# Side-chain substitutions in a nanobody directed at a DUF4124 protein

## The starting design

The starting design is a 126-residue nanobody, modelled against a DUF4124 domain-containing protein from Pseudomonadota. All structures and outcomes described here come from computation, and none has been measured.

Target sequence: MKRIALAAATLLAAIAAQAQIYQWQDENNKTVISDRPPIGKVKGARQIEADAPPEGGANGKTLADREMEFRKREKEAREGADQAAKDQRLAAQKKEDCENARRSLNALESGERVAMRDSKGERYYLDDAQRAQEIAKLREDMQASCQ

Starting nanobody: QVQLVESGGGLVQAGDSLRLSCAASGRLLIGIMDGWFRQALGKEREFVAVILRSGGNTYYTDSVKGRFTISRDNAKNTVYLQMNSLKPEDTAVYYCARWFFDYENGILSVSDNKYWGQGTQVTVSS

Co-folded model of the target and the binder:
Amino acid sequence: MKRIALAAATLLAAIAAQAQIYQWQDENNKTVISDRPPIGKVKGARQIEADAPPEGGANGKTLADREMEFRKREKEAREGADQAAKDQRLAAQKKEDCENARRSLNALESGERVAMRDSKGERYYLDDAQRAQEIAKLREDMQASCQ
Amino acid sequence: QVQLVESGGGLVQAGDSLRLSCAASGRLLIGIMDGWFRQALGKEREFVAVILRSGGNTYYTDSVKGRFTISRDNAKNTVYLQMNSLKPEDTAVYYCARWFFDYENGILSVSDNKYWGQGTQVTVSS
């Protein structure tokens, strides 16, 4: 398992084909755009590539321009949500870490014995000097990180 | 998620040295104790060494005393295991872990509540 990256692994992803879009004119010469092929005899039927921008528009904005604006807005919203989620996770991590540090500091300061395990699994206890060292270090780290 | 990331394992010959590193990714993770465990094929994970946060309080399993040294660099949030005079019996996956104190029956002890790394393989051939 820890034979790290001796060979480049190629990720094979199944890429779903895009839905097809069809354009034709009905019997009243009205342009129809649909995700279904036309039924029956129609004129001007063609398949539209989803990424091809259409030309024309009296107001200077094409359909491609509107899609780009929508996709930009959607991307910005997704990036904002991703950043908010990351910030929330970092805040929760800091809160948890500082709560654990405070519990440890309270325990060391309580006067209760602090047990460790030796190489045989038997308990041994911190002496007063060791306890004082750990209290001092925890206070220093909490002052730097938890205020 | 906070992750501990081990590095420095490998294949070496008996008598060689290796230094393992364990870095905490992300924000500073304030724990009380960091340590190394190892698991040989077909055996349970066993304690190797531990260091408390101050850096001055260390403990070792008997089979590694005098050969292994645990240390820490709090500025880098990294714990090291210097392994000298390696023996084939030291072959194992080495895991780092970070613990907090736990309260049980009026005694505070190092708990099962901890963060683990994914492990790094150390193989010592004769």
């Amino acid at each position: 398992m820890k034979r790290i990256a001796l060979a480049a692994a190629t990720l094979l992803a199944a890429i779903a084909a895009q839905a097809q879009i069809y354009q034709w004119q009905d019997e009243n010469n009205k342009t129809v755009i649909s995700d279904r092929p036309p039924i029956g005899k129609v004129k001007g039927a063609r398949q539209i590539e989803a990424d091809a921008p259409p030309e024309g528009g009296a107001n200077g904005k094409t359909l491609a321009d509107r899609e780009m604006e929508f996709r930009k807005r959607e991307k910005e919203a997704r990036e904002g949500a991703d950043q908010a989620a990351k910030d929330q996770r970092l805040a929760a991590q800091k809160k948890e870490d500082c709560e654990n540090a405070r519990r440890s500091l309270n325990a060391l300061e309580s006067g209760e014995r602090v047990a460790m395990r030796d190489s045989k699994g038997e308990r041994y206890y911190l002496d007063d000097a060791q306890r004082a060292q750990e209290i001092a270090k925890l206070r220093e780290d909490m002052q730097a990180s938890c205020q | 998620q906070v992750q501990l990331v081990e590095s420095g394992g490998g294949l070496v010959q008996a008598g060689d040295s290796l230094r393992l590193s364990c870095a905490a990714s992300g924000r500073l993770l304030i724990g009380i104790m960091d340590g190394w465990f190892r698991q040989a094929l077909g055996k349970e994970r066993e304690f190797v060494a531990v260091i408390l946060r101050s850096g001055g309080n260390t403990y070792y399993t008997d089979s590694v005393k005098g050969r292994f040294t645990i240390s820490r660099d709090n500025a880098k949030n990294t714990v090291y295991l210097q392994m000298n005079s390696l023996k084939p019996e030291d072959t194992a996956v080495y895991y780092c872990a970070r613990w907090f104190f736990d309260y049980e029956n009026g005694i505070l002890s190092v708990s099962d509540n901890k963060y683990w790394g994914q492990g790094t393989q150390v193989t010592v051939s004769s």

Numbering is sequential along each chain and follows no antibody scheme. The nanobody lies across target helices and an intervening stretch of strand and loop. CDR1 touches the helical face between target Lys94 and Ser104, CDR2 forms polar contacts with target Gln130, Glu134 and Asp141, and CDR3 reaches target Val114 and its neighbours. Each round is compared with the parent, the best design up to that point.

## Round 1: Tyr103Phe

Tyr103, in the binder's CDR3, only grazes target Glu112. Replacing it with phenylalanine leaves predicted affinity essentially unchanged, and the parent is retained. The new ring rests on target Ala107, and the lost hydroxyl appears to have contributed little.

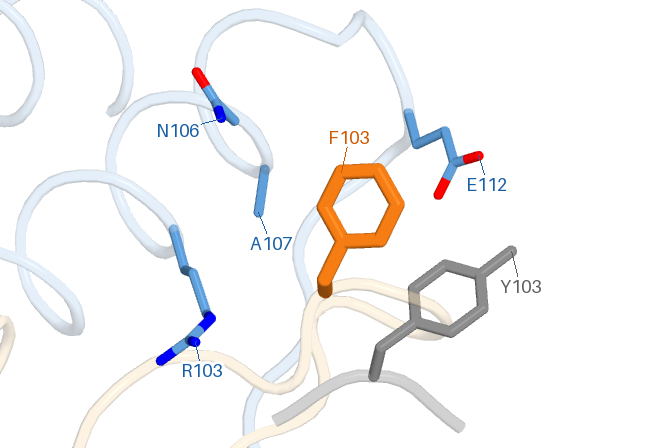
Tyr103Phe near target Ala107 and Glu112, with the old side chain gray, the new one orange and target residues blue. The close-ups each come from a single predicted structure, whose polar contacts are dashed; the text counts only contacts that most of the models share.

## Round 2: Gly106Met

Gly106, also in CDR3, makes only marginal contact with target Glu112. Methionine here is predicted to improve binding, and the variant becomes the parent. Met106 packs against target Val114 and the pose shifts. Binder Leu108 now meets target Met116 and Arg117, exchanging its backbone hydrogen bond to Ala115 for one to Arg117. The gain may reflect both the added hydrophobic contact and this reseating of the loop.

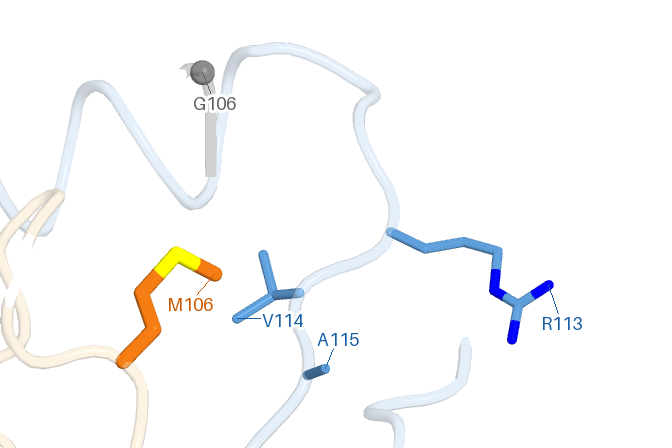
Gly106Met beside target Arg113, Val114 and Ala115, with the old binder superimposed on the new pose.

## Round 3: Val110Pro

Val110 of CDR3 has no persistent target partner. With proline, the design scores level with the parent and is not kept. Pro110 makes no steady contact either. Binder Tyr59 gains a hydrogen bond to the backbone of target Tyr125 while binder Phe101 loses target Leu108, changes that may offset each other.

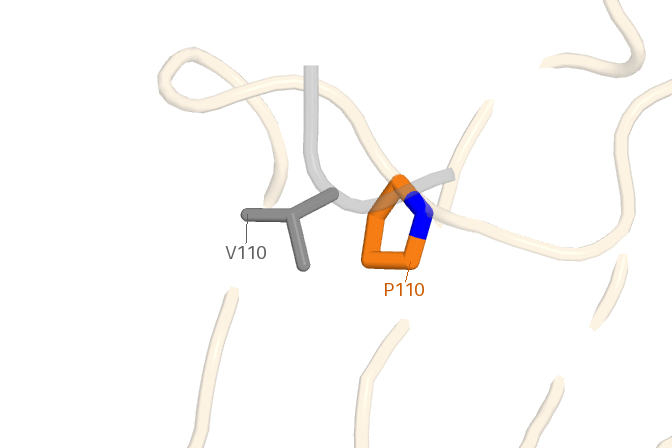
Val110Pro, with no target residue near enough to draw.

## Round 4: Tyr59Asp, Phe101Trp and Tyr115Thr

In CDR2, Tyr59 lies against target Met116 and Tyr124. In CDR3, Phe101 packs against target Ser104, Leu108 and Val114, while Tyr115 has no steady partner. The triple substitution comes out behind in the prediction and is discarded. No reliable pose emerges. Aspartate may be a poor neighbour for the methionine, or tryptophan too large for its site, but the effects cannot be separated.

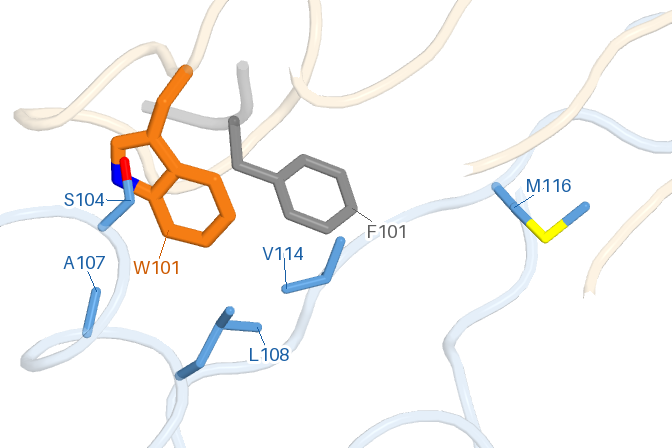
Phe101Trp among target Ser104, Ala107, Leu108, Val114 and Met116.

## Round 5: Ser54His, Phe101Gln and Leu108Asn

Ser54 of CDR2 touches target Gln133 and hydrogen-bonds to Glu134. Binder Phe101 covers the patch around target Val114, and binder Leu108 runs along target Met116 to Asp118. Predicted affinity falls steeply when all three are replaced, so the parent stands. The variant cannot be placed with confidence. Two hydrophobic contacts turn polar and a small residue becomes bulky, any of which could be responsible.

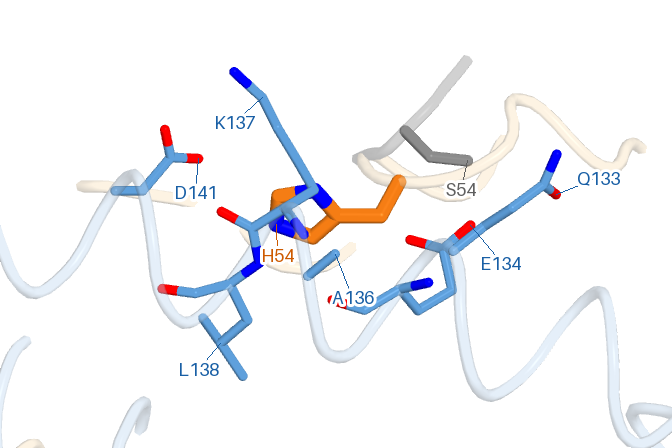
Ser54His near target Gln133, Glu134 and Lys137, with the variant superimposed on the parent's pose.

## Round 6: Leu52His, Arg53His and Phe101Asp

Leu52 of CDR2 contacts target Met116, Leu126 and Glu134. Its neighbour Arg53 forms a salt bridge with target Asp141 but lies close to the like charge of Lys137, and binder Phe101 again sits on the Val114 patch. This combination scores far below the parent and is dropped. Without a dependable pose, the cause is uncertain, although a carboxylate on a nonpolar patch and the loss of the leucine's packing are both plausible costs.

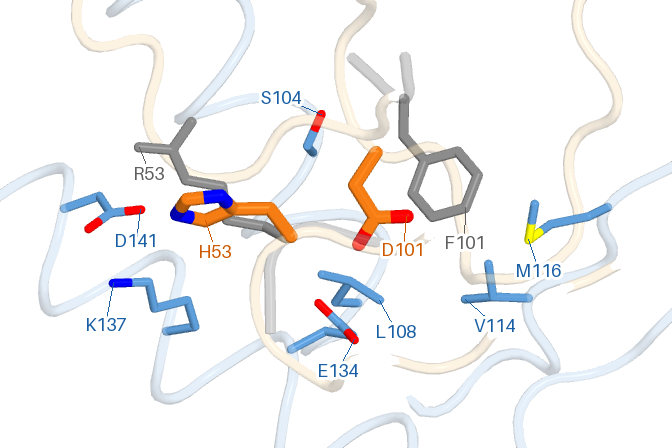
Phe101Asp and Arg53His with target residues including Val114, Lys137 and Asp141, the variant overlaid on the parent's pose.

## Round 7: Arg53Lys, Ser54Gly and Leu108Arg

Binder Arg53 and Ser54 both hydrogen-bond to target Glu134, and binder Leu108 pairs its backbone with target Arg117. Together the substitutions are predicted to impair binding severely, and none is kept. The model settles on no trustworthy arrangement. Glycine removes the serine hydroxyl and the new arginine could repel target Arg117, but neither effect is isolated.

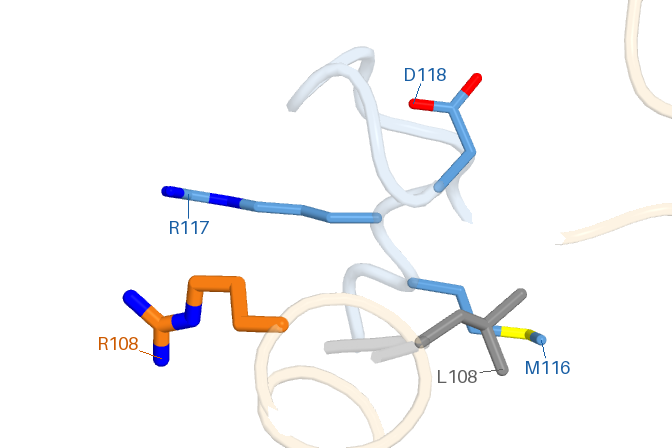
Leu108Arg beside target Met116, Arg117 and Asp118, with the variant overlaid on the parent's pose.

## Round 8: Lys114Tyr

Lys114 of CDR3 makes no lasting contact with the target. Tyrosine here is expected to hurt, and the lysine stays. Tyr114 also lacks a partner, and the only addition is binder Val50 touching target Met116. The contacts do not explain the decline.

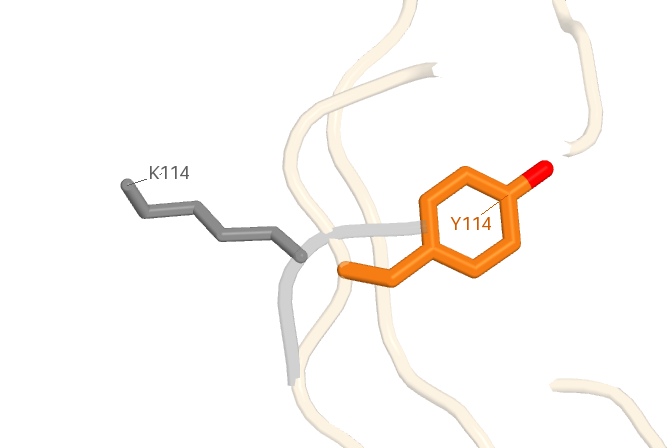
Lys114Tyr, with the old binder superimposed on the new pose and no target residue near enough to draw.

## Round 9: Ser54Lys

Binder Ser54, which touches target Gln133 and hydrogen-bonds to Glu134, is now changed alone. The lysine variant comes out far behind in the prediction and is rejected. It yields no credible pose. Lysine could in principle pair with the glutamate, but it is probably too long for this close approach and brings positive charge near target Lys137. The site seems to favor a small hydrogen-bonding side chain.

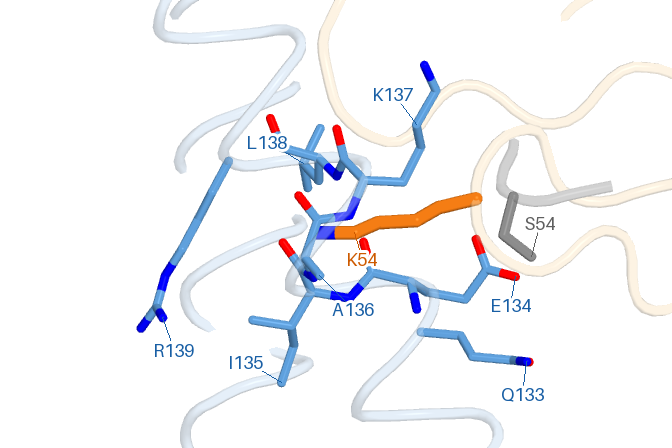
Ser54Lys against the target helix from Gln133 to Arg139, with the variant overlaid on the parent's pose.

## Round 10: Arg53Trp, Tyr103Ala and Asn113Pro

Binder Arg53 bridges to target Asp141 beside Lys137, whereas Tyr103 and Asn113 of CDR3 have no steady contacts in this parent. Predicted affinity rises, and all three substitutions are carried forward. Trp53 keeps the backbone hydrogen bond to target Glu134, packs against Lys137, Leu138 and Asp141, and hydrogen-bonds to Asp141. Ala103 merely brushes target Ala107, and Pro113 has no stable partner. The indole plausibly adds packing while removing charge repulsion, though the gain can be credited only to the set.

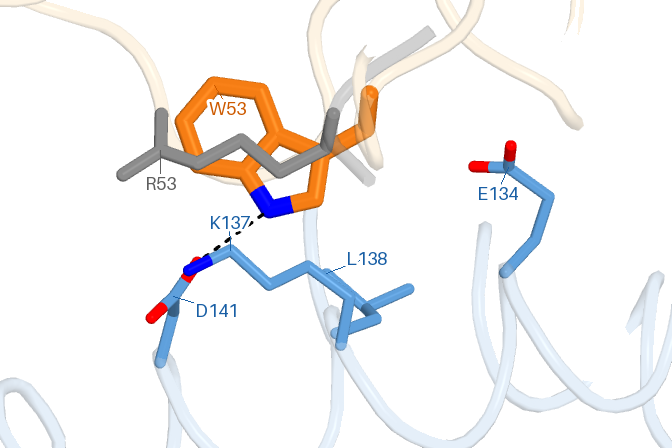
Arg53Trp with target Glu134, Lys137, Leu138 and Asp141.

## Round 11: Leu108Tyr

Binder Leu108 now packs against target Val114 and Met116, with backbone hydrogen bonds to Ala115 and Arg117. The tyrosine variant scores above the parent and replaces it. Tyr108 preserves those contacts and extends to target Leu126, which binder Leu52 relinquishes. Binder Phe47 and Val110 also pick up target Ser119. The larger ring probably covers the hydrophobic surface more fully without disturbing the backbone pairing.

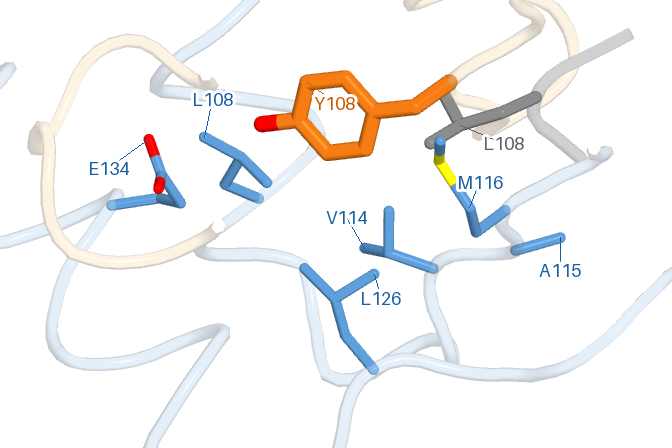
Leu108Tyr among target residues including Val114, Met116 and Leu126.

## Round 12: Tyr108Pro

Binder Tyr108 provides both backbone pairing with the target strand and packing against Val114, Met116 and Leu126. Proline is predicted to impair binding, so tyrosine is retained. Pro108 holds no steady contact, and binder Trp53 loses its hydrogen bonds to target Glu134 and Asp141. Proline lacks both an amide hydrogen and the reach of an aromatic ring, which likely explains the lost contacts at the strand.

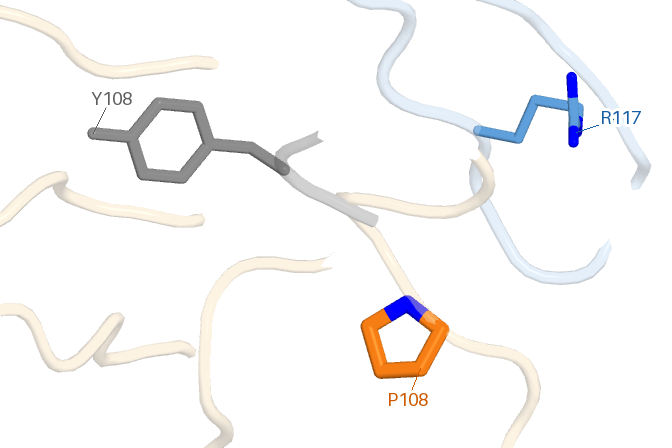
Tyr108Pro near target Arg117, with the old binder superimposed on the new pose.

## Round 13: Ile32Phe, Gly56Ser and Ser111Glu

Ile32 of CDR1 and Ser111 of CDR3 have no steady partners in this parent, and Gly56 of CDR2 skims target Gln133. The prediction hardly moves, and the parent remains. Phe32 and Ser56 engage the target no more than their predecessors, but Glu111 forms a salt bridge with target Arg117. That pair may be too exposed to add much, or the other substitutions may offset it.

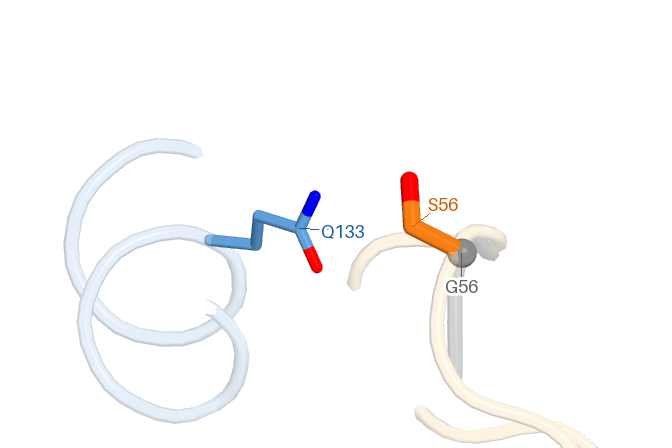
Gly56Ser beside target Gln133.

## Round 14: Gly31Asp, Ser54Thr and Ser109Gly

Gly31 of CDR1 lightly touches target Leu138, and Ser109 of CDR3 lightly touches Arg117. Binder Ser54 packs against target Gln133 and Glu134, hydrogen-bonding to the latter. Predicted affinity falls sharply, and the variant is set aside. Thr54 keeps one hydrogen bond to Glu134 but loses the backbone bond and the packing, while binder Trp53 loses target Leu138. Asp31 finds no partner, and Gly109 remains marginal. Threonine's extra methyl may crowd the helix, although the other substitutions could contribute.

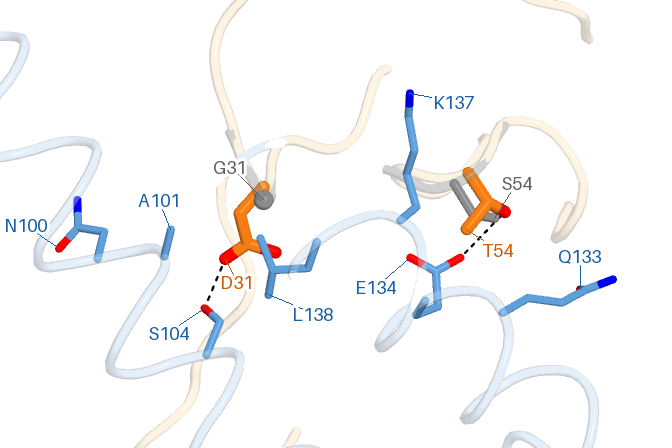
Ser54Thr and Gly31Asp with target residues including Ala101, Glu134 and Leu138.

## Round 15: Lys114Arg

Binder Lys114 still has no regular target contact. Arginine is expected neither to help nor to hurt, and the parent is kept. Arg114 likewise has no partner. Conserving the charge may be why it is tolerated where tyrosine is not, but the contacts offer no evidence for this.

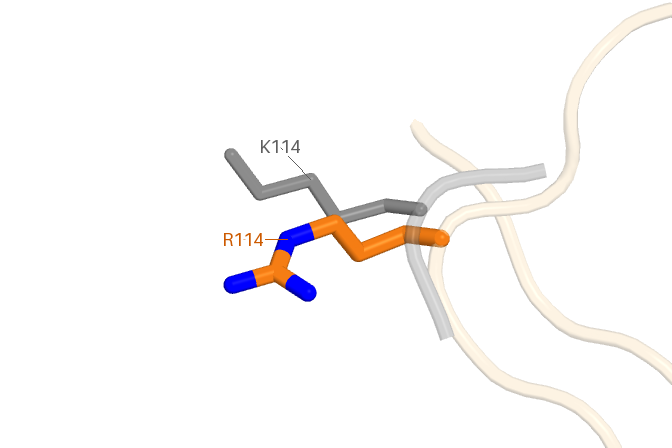
Lys114Arg, with no target residue within drawing range.

## What the target asks of a binder

The best design comes from round 11 and carries Arg53Trp, Tyr103Ala, Gly106Met, Leu108Tyr and Asn113Pro. It comes out far ahead of the start in the prediction, with a moderately confident modelled interface.

Final nanobody: QVQLVESGGGLVQAGDSLRLSCAASGRLLIGIMDGWFRQALGKEREFVAVILWSGGNTYYTDSVKGRFTISRDNAKNTVYLQMNSLKPEDTAVYYCARWFFDAENMIYSVSDPKYWGQGTQVTVSS

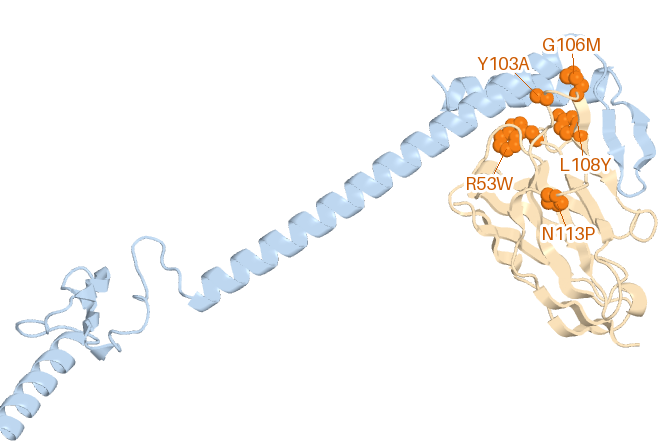
The final complex, with the target pale blue, the binder pale orange and side chains that differ from the start as orange spheres.

Along the target strand, the predictions favor a CDR3 that pairs its backbone with Ala115 and Arg117 and covers the adjacent hydrophobic surface. Methionine suits binder position 106, and tyrosine at 108 reaches target Val114, Met116 and Leu126. Binder Phe101 appears worth keeping, although its replacements are tested only in combination.

On the helix bearing target Glu134, the predictions favor a small hydroxyl at binder position 54, where every variant lacking serine fares much worse. Tryptophan at 53, introduced as part of a set, offers broad packing and a hydrogen bond to target Asp141.

The predictions argue against lysine at binder position 54, proline at 108 and tyrosine at 114 and, less directly, against polar or charged replacements for Leu52, Phe101 and the hydrophobic residue at 108. An added contact, even a salt bridge, does not by itself ensure higher predicted affinity.